The target is the ribonuclease VapC from Emticicia.

Target sequence: MVLLDTNVIIGYIRKDVSCPPERFISIITVGELKAFSIKSKWGAEKRLRLNKYLQTLQVLDIDEKISDIYAEIDAFSQGLHPEKKLTISSRNMGKNDLWIAATAYFFDIPLQTTDNDFDHLTEFGLKLDKASL

Starting nanobody, numbered sequentially along the chain: DVQLVESGGGLVQPGGSLRLSCAASESAFKGHAMAWYRQGPGEQRELVAVISSYDGTIYADSVKGRFTISRDNAKNMVYLLMSNLRPEDTAVYYCNRVNATPWGQGTQVTVSS

Co-folded model of the target and the binder:
């Protein structure tokens, strides 16, 4: 089981390949994919592929418990957490990335990403899957 | 060593209910997401439900609204309350940590009129 970030899904759509079973996405990623398809002016073929993936992938919603984790991750990432100390340079994460990381952490599933923006969160206890697409 | 013992399976009529139990060692349970899987006759094993150490829950679409996963952290127990059972729910049910092997013996659930 893994939570897929937005770039991983875009990779699947561009390659027109099947997504493996037991793959999840955040509701935040759903919004990002829909916005990306509009802004990139995707044609009917890519929109059909997007709709197919959205029907087959299980979407994980956000709630108040995930917002608590969002706050913990943001404070940790900026080096401002009173109890959990970041040992590398602090960073100001993007808001959507904070929600995606908090969702993966809350459900105790690895986040699959090609992005380095989550790497410091292994010190927080986030599981990462950096396997290539 | 990791110990996971499934129980509570049986024969039940369609529309009936069962409660599955998973007894885990502390090392198998504490700090881990726990899941129920099932394997029907001639089928691949599929995810049924997950419960994280933060009580976050995930359900397969085929069981949403009918099954409830829960955990008792004090007893190192995971439960699956199955309601409104259907013949297609017939399977061996397995408990495990998420993304872990090996598998236990499982518990058989048979839904038959």
């Amino acid at each position: 089981m893994v939570l897929l970030d937005t770039n991983v899904i875009i990779g699947y759509i561009r390659k027109d390949v099947s997504c493996p079973p037991e793959r999840f996405i955040s509701i935040i990623t759903v919004g990002e994919l829909k916005a990306f398809s509009i802004k990139s002016k995707w044609g009917a073929e890519k929109r059909l592929r997007l709709n197919k993936y959205l029907q087959t992938l299980q979407v994980l919603d956000i709630d108040e418990k995930i917002s608590d984790i969002y706050a913990e991750i943001d404070a940790f990432s900026q080096g401002l957490h009173p109890e959990k100390k970041l040992t590398i340079s602090s960073r100001n994460m993007g808001k959507n990335d904070l929600w995606i990381a908090a969702t993966a952490y809350f459900f105790d599933i690895p986040l699959q990403t090609t992005d380095n923006d989550f790497d410091h969160l292994t010190e927080f206890g986030l599981k990462l899957d950096k396997a290539s697409l | 060593d990791v110990q996971l013992v499934e129980s509570g399976g049986g024969l039940v009529q369609p529309g009936g209910s069962l409660r599955l139990s998973c007894a885990a060692s502390e090392s198998a349970f504490k700090g881990h997401a726990m899941a129920w899987y099932r394997q029907g006759p001639g089928e691949q094993r599929e995810l049924v439900a997950v419960i994280s150490s933060y009580d976050g829950t995930i359900y397969a679409d085929s069981v949403k609204g009918r099954f409830t996963i829960s955990r008792d952290n004090a007893k190192n127990m995971v439960y699956l309350l199955m309601s409104n059972l259907r013949p297609e729910d017939t399977a061996v049910y397995y408990c495990n940590r998420v993304n872990a092997t090996p598998w236990g013996q499982g518990t058989q659930v048979t839904v038959s009129s």

All structures were computed rather than measured, as was every verdict on whether an edit strengthened, weakened or preserved binding.

## Variant 1

Comparing S53D/G56F/V98M with the starting design gave the latter a large advantage in predicted binding. Binder Ser53, in CDR2, had hydrogen-bonded to target Asp108, so an aspartate there may have met charge repulsion. The other edits enlarged Gly56, which had grazed target Phe106 and Phe107, and CDR3 Val98, which had rested on target Met1. The variant had no reliable pose, leaving the cause uncertain.

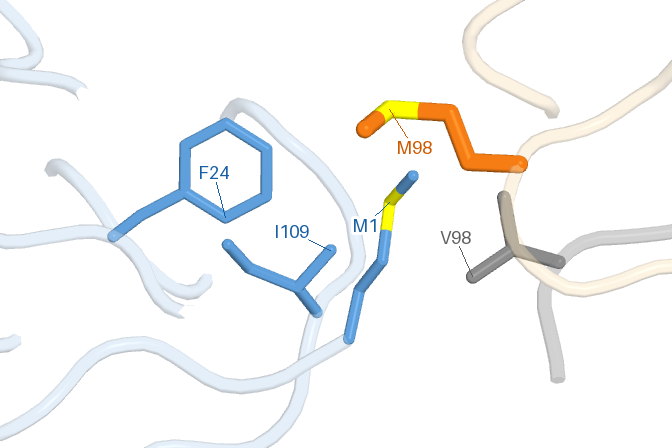
V98M beside target Met1, Phe24 and Ile109, with the old side chain gray, the new one orange and target residues blue. Here and below, any dashes link polar atoms that lie close in one sampled model; the discussion ignores those that don't recur across predictions.

## Variant 2

S52Q/Y59E, placed in the current lead, seemed highly unfavorable to predicted binding. In CDR2, Ser52 had hydrogen-bonded to the backbone of target Phe106 while lying against Phe107 and Asp108, a spot where glutamine may be too long. Binder Tyr59 had bonded to target Gln58 through its backbone, which glutamate could in principle also do. No dependable pose was available to check either idea.

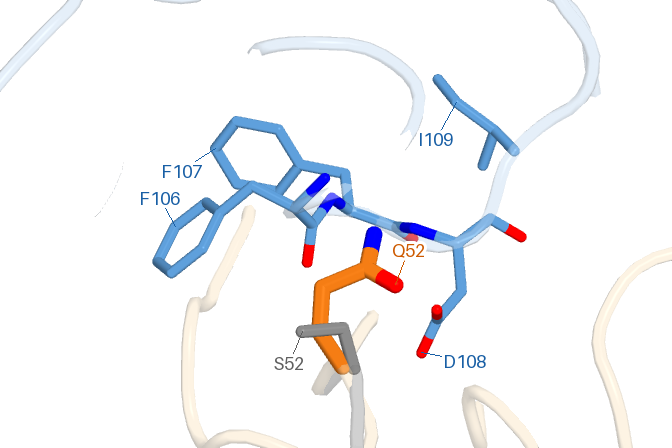
S52Q overlaid on the earlier design's pose, near target Phe106, Phe107 and Asp108.

## Variant 3

With A33H/S53Y, modelled binding went down sharply. Binder Ala33, in CDR1, and Ser53 had both been small residues touching target Asp108. Two rings there may have crowded the aspartate and disrupted its hydrogen bonds, although the complex was too uncertain to show this.

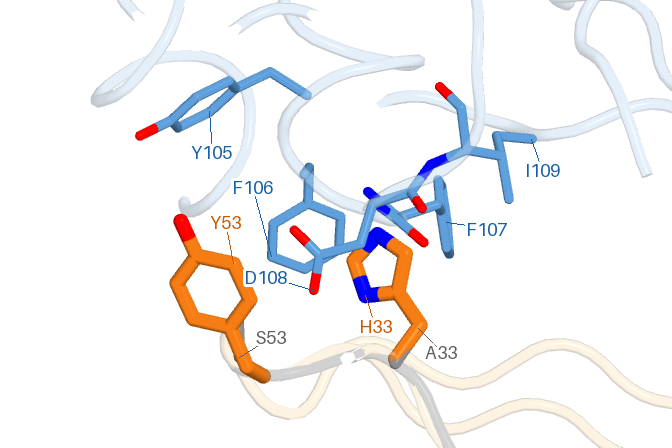
A33H/S53Y overlaid on the earlier design's pose, around target Phe107 and Asp108.

## Variant 4

The S52I/T57N variant showed a large loss in predicted affinity and had no trustworthy pose. Isoleucine replaced the hydroxyl of binder Ser52 with branched hydrocarbon, which cannot hydrogen-bond to the backbone of target Phe106. Thr57, also in CDR2, had only brushed target Phe107, making position 52 the likelier source of trouble.

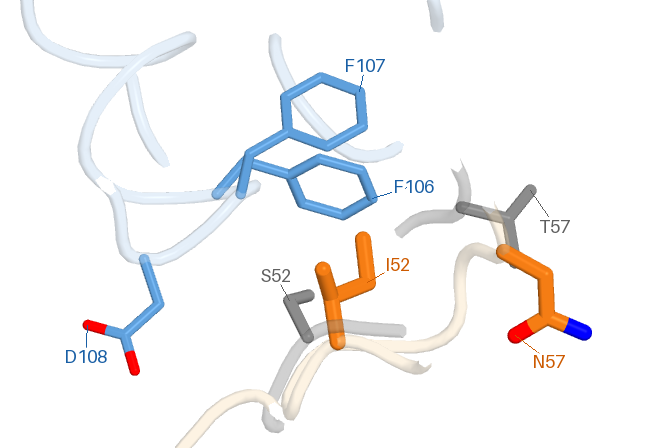
S52I/T57N with target Phe106, Phe107 and Asp108.

## Variant 5

Computationally, the binder carrying A33R/N99Q bound less well than the current lead. Arginine might seem a natural partner for target Asp108, but it needs far more room than the alanine that had touched that residue. In CDR3, Asn99 had hydrogen-bonded to the backbone of target Met1, and glutamine's extra methylene could have spoiled that geometry. The variant's placement was too doubtful to tell.

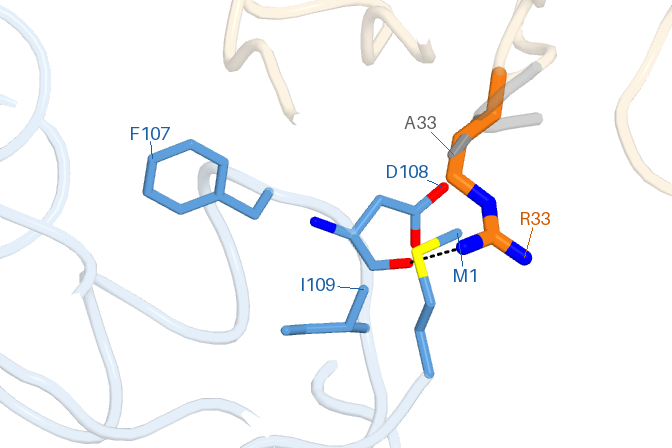
A33R with target Met1, Phe107, Asp108 and Ile109.

## Variant 6

A33S/Y54F was classed as neutral for predicted affinity. Binder Ser33 made new hydrogen bonds to target Asp108 and the Phe107 backbone, but Ser53 lost its bonds to Asp108 and Ser52 lost contact with it. In CDR2, Phe54 gave up the tyrosine's hydrogen bond to target Tyr105, still lay against Tyr105 and Phe106, and reached Ile69. Gains and losses may have cancelled, and the starting design remained the lead.

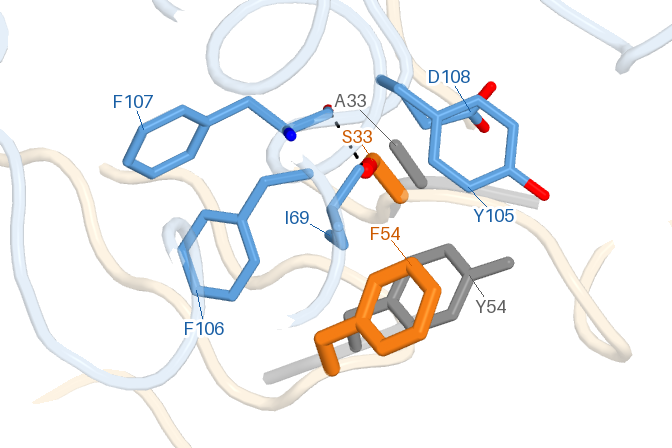
A33S/Y54F with target Ile69, Tyr105, Phe106, Phe107 and Asp108.

## Variant 7

Y54W/T57R against the current lead came out in the variant's favor for predicted binding. Binder Trp54 kept the contacts with target Tyr105 and Phe106 but not the hydrogen bond to Tyr105. Arg57, like the threonine before it, only grazed target Phe107. The broader indole may have covered the target's aromatic pair better, though the contacts offered no clear explanation. Both edits were carried forward.

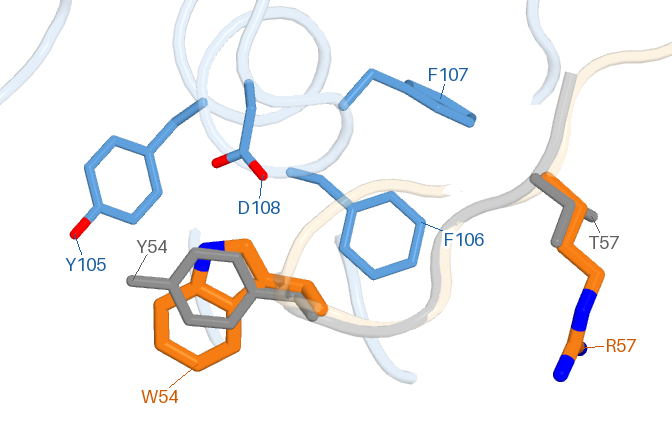
Y54W/T57R with target Tyr105, Phe106, Phe107 and Asp108.

## Variant 8

In the current lead, I58L/Y59V appeared very unfavorable to modelled binding. Leu58, in CDR2, occupied the same hydrophobic patch as isoleucine had, formed by target Phe24, Leu60 and Phe107. Binder Val59 lost the backbone hydrogen bond to target Gln58. Elsewhere, binder Ala33 gained a backbone bond to target Asp108 while Ser52 lost touch with it. These modest changes did not readily explain so large a drop.

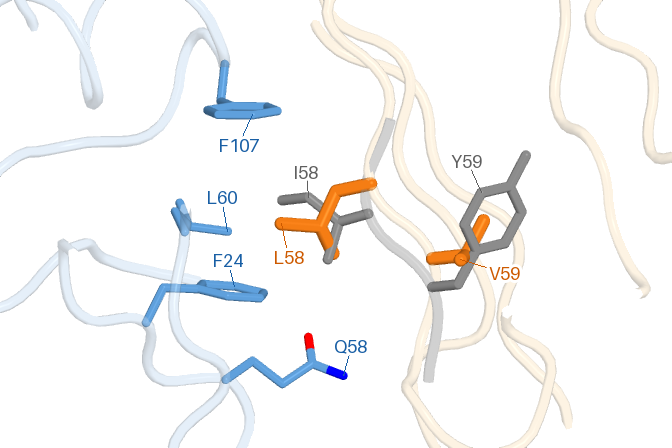
I58L/Y59V with target Phe24, Gln58, Leu60 and Phe107.

## Variant 9

When W54Y/Y59T was introduced, predicted binding went down. Binder Tyr54 recovered its hydrogen bond to target Tyr105, and Thr59 kept the backbone bond to target Gln58. Ala33 again gained a backbone bond to target Asp108 as Ser52 lost contact. The contacts left the decline unexplained, but restoring a hydrogen bond had not been enough to improve the design.

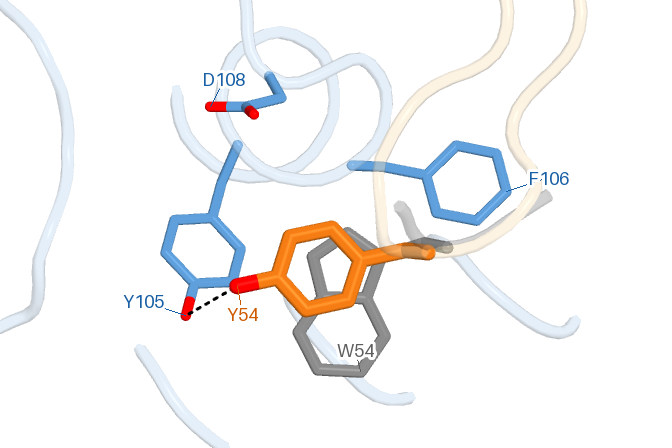
W54Y with target Tyr105, Phe106 and Asp108.

## Variant 10

S53G/I58M led to a steep loss in predicted affinity, with no credible pose. Glycine removed the binder hydroxyl that had bonded to target Asp108 and may have loosened CDR2. Methionine kept position 58 hydrophobic, but its flexible chain may have fitted target Phe24, Leu60 and Phe107 less snugly than isoleucine.

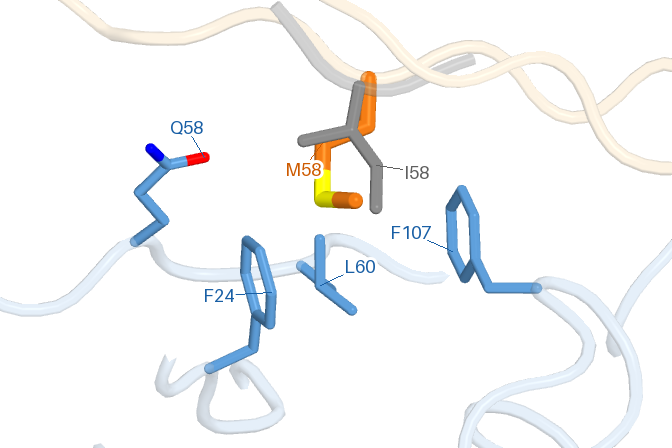
I58M with target Phe24, Gln58, Leu60 and Phe107.

## Variant 11

In the computed comparison, the binder with S53T/I58G/Y59F fared far worse than the current lead and could not be placed reliably. Threonine preserved a hydroxyl for target Asp108, and phenylalanine preserved the ring at binder position 59. Glycine, however, removed the whole side chain that had covered target Phe24, Leu60 and Phe107, a plausible though unproven cause.

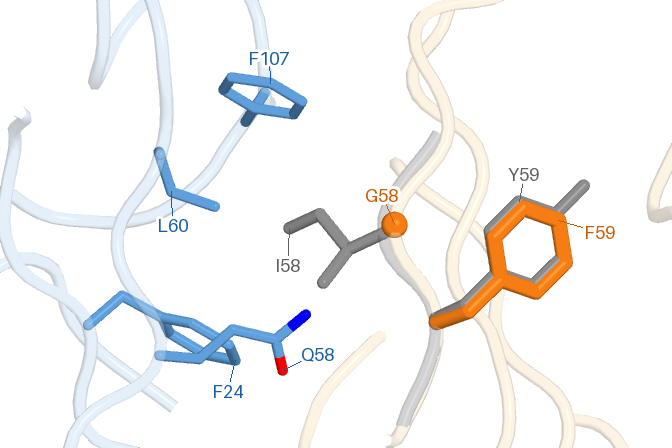
I58G/Y59F overlaid on the earlier design's pose, near target Phe24, Gln58, Leu60 and Phe107.

## Variant 12

G56E/V98A was predicted to be strongly affinity-reducing, and the binder adopted a different pose. Glu56 now lay against target Leu60 and Phe107 and hydrogen-bonded to the backbone of target Asp61, probably at the cost of bringing two negative charges together. Ala98 no longer rested on target Met1 and only skimmed Phe106, Phe107 and Asp108.

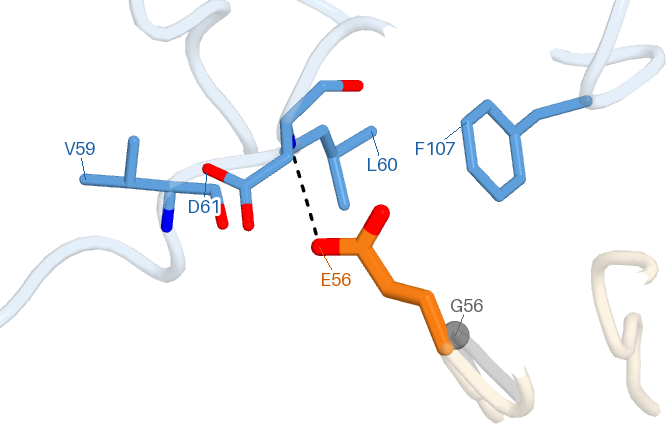
G56E with the old binder overlaid on the new pose, near target Val59, Leu60, Asp61 and Phe107.

## Variant 13

Set against the current lead, W54R/Y59V had the advantage in predicted binding. Binder Arg54 lay against target Tyr105 and Phe106 as tryptophan had, and added hydrogen bonds to Tyr105, including its backbone, and a salt bridge with Asp108. Arginine may suit this spot because its flat, charged tip can both lie on rings and donate hydrogen bonds. Val59 this time kept the backbone bond to target Gln58. Both edits entered the lead.

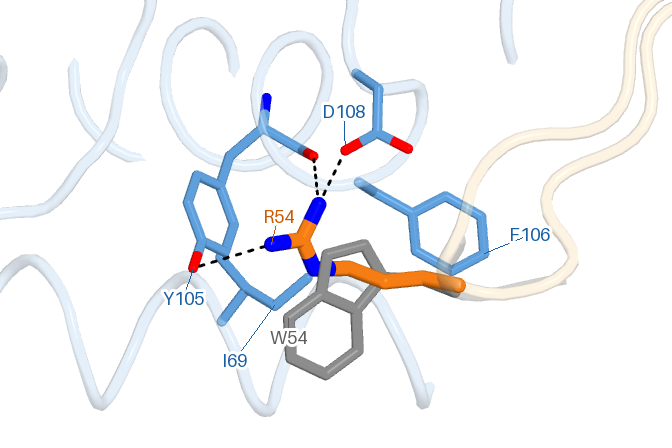
W54R with target Ile69, Tyr105, Phe106 and Asp108.

## Variant 14

Adding H32S/A33L/R54K seemed unfavorable to predicted binding. Binder Lys54 retained arginine's salt bridge, aromatic contacts and bond to the target Tyr105 backbone, but lost the other hydrogen bond to Tyr105. In CDR1, Ser32 gave up histidine's faint contacts with target Asp108 and Lys127, while Leu33 pressed against Asp108. Farther away, framework Leu47 left target Met1 and Glu22, and Val59 lost its bond to target Gln58, suggesting a subtly poorer overall fit.

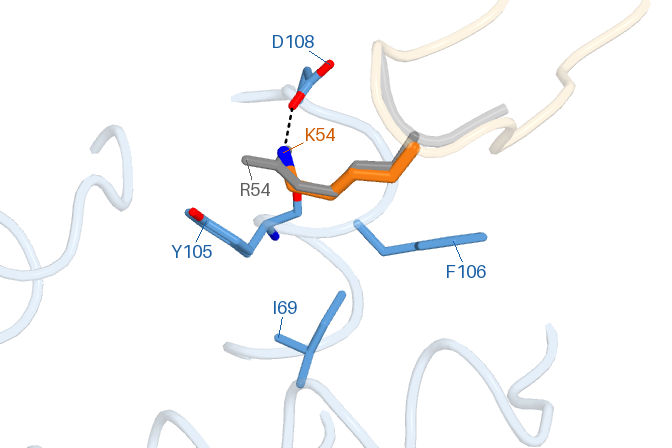
R54K with target Ile69, Tyr105, Phe106 and Asp108.

## Variant 15

With A33S/V50K/I58L, predicted binding went up and the pose shifted. Binder Ser33 hydrogen-bonded to target Asp108. In CDR2, Lys50 kept valine's contact with target Met1 and reached Asp108, bonding to its backbone, although it also approached the like-charged Lys127. Leu58 added target Met1 and Ile109 to the patch of Phe24, Leu60 and Phe107.

Binder Asp55 gained a salt bridge with target Lys65, and framework Ala60 and Asp61 engaged target Glu22. In exchange, Leu47 left Glu22, Ser52 lost contact with target Asp108, and Ser53 lost its backbone bond to it. All three edits were carried forward. I58L and Y59V had fared badly together in variant 8, so their value apparently depended on the surrounding residues.

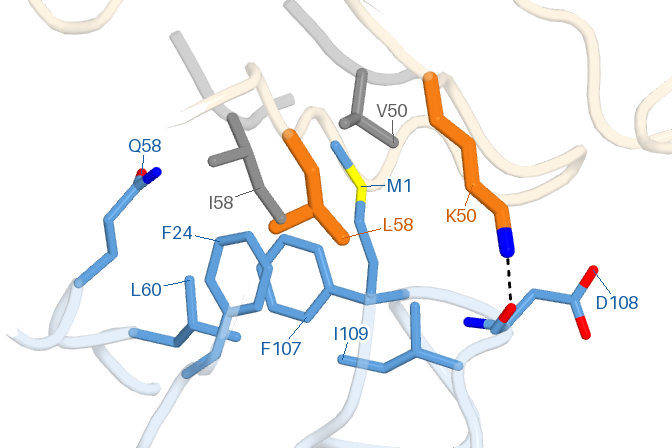
V50K/I58L with target Met1, Phe24, Leu60, Phe107, Asp108 and Ile109.

## Variant 16

The S52F/V59M variant had a large predicted loss of affinity and no convincing pose. Phenylalanine could not reproduce the bond from binder Ser52 to the target Phe106 backbone, and may have been too bulky beside Phe107. Methionine seemed the lesser suspect, since position 59 had held target Gln58 through its backbone.

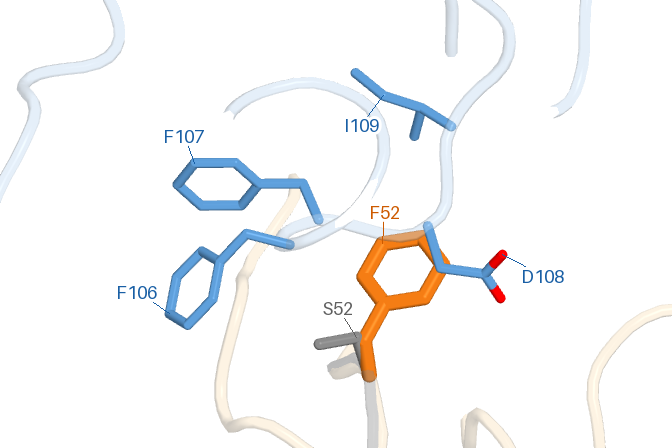
S52F overlaid on the earlier design's pose, near target Phe106, Phe107 and Asp108.

## Variant 17

The binder carrying K50G/D55I/L58Y compared very unfavorably with the current lead in computed binding. Glycine removed the lysine that had spanned target Met1 and Asp108, and isoleucine could not form a salt bridge with target Lys65. Tyrosine brought a large, polar-tipped ring to the hydrophobic patch around target Phe24. Without a reliable pose, these effects could not be separated.

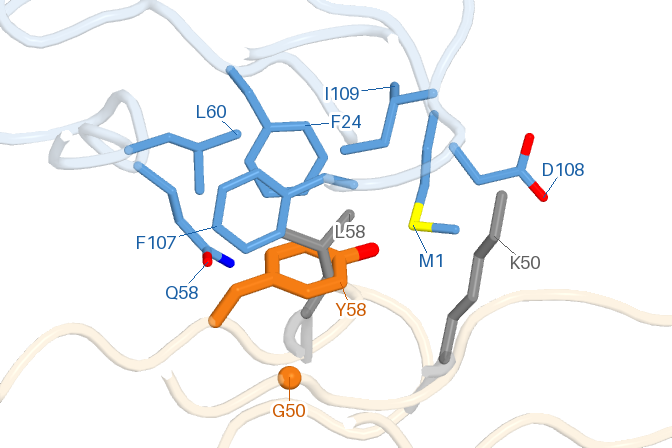
K50G/L58Y with target Met1, Phe24, Leu60, Phe107, Asp108 and Ile109.

## Variant 18

S52K/R54E ranked as strongly affinity-reducing in the predictions, and its pose was unresolved. Lysine put another long side chain in place of binder Ser52. Glutamate could not donate arginine's hydrogen bond to the target Tyr105 backbone, and its charge may have been repelled by nearby Asp108.

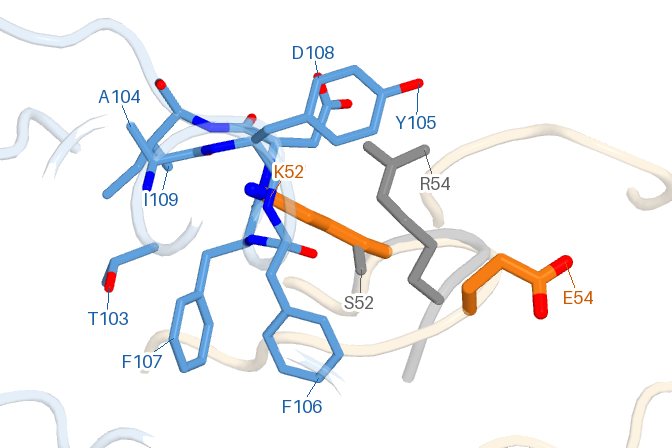
S52K/R54E overlaid on the earlier design's pose, near target Tyr105, Phe106, Phe107 and Asp108.

## The final design and the target's preferences

Variant 15 was the best design. It differed from the start by A33S/V50K/Y54R/T57R/I58L/Y59V, had a confidently modelled interface and was predicted to bind far better.

Final sequence: DVQLVESGGGLVQPGGSLRLSCAASESAFKGHSMAWYRQGPGEQRELVAKISSRDGRLVADSVKGRFTISRDNAKNMVYLLMSNLRPEDTAVYYCNRVNATPWGQGTQVTVSS

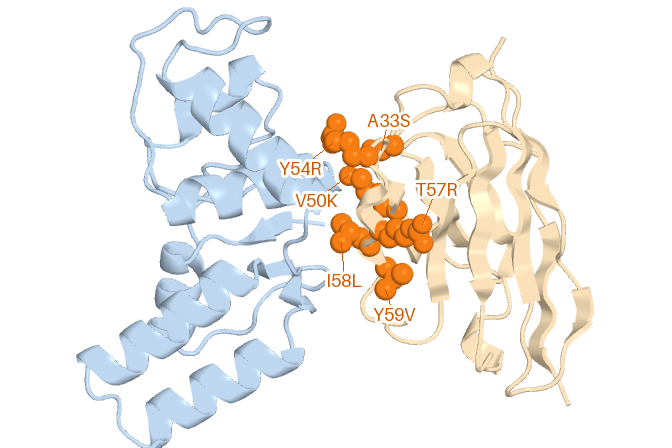
The final complex, with the target pale blue, the binder pale orange and side chains that differ from the start as orange spheres.

The predictions favored an interface carried mainly by CDR2, gripping target Tyr105 through Ile109 and the adjoining hydrophobic patch. Because edits always came in groups, each positional preference is an inference.

At binder position 58, they favored a branched aliphatic residue, isoleucine or leucine, against target Phe24, Leu60 and Phe107. At 52, they favored a small serine bonding to the target Phe106 backbone. At 54, arginine did best, lying on target Tyr105 and Phe106 and bonding to the Tyr105 backbone, though its salt bridge did not persist in the final pose. Target Asp108 was served by hydrogen-bond donors, Ser33 and Lys50, while binder Asp55 paired with target Lys65. Position 59 reached target Gln58 through its backbone and needed no aromatic ring. At the rim, framework Leu47 touched target Met1, Ala60 and Asp61 met Glu22, and Lys64 rested on Gln58.

The predictions argued against enlarging binder position 52, putting bulky residues at 33, or moving to glycine, methionine or tyrosine at 58. They also disfavored acidic residues facing target Asp108 or Asp61. Ser53 was best left alone: although it had no notable contact in the final pose, every variant that replaced it fared much worse.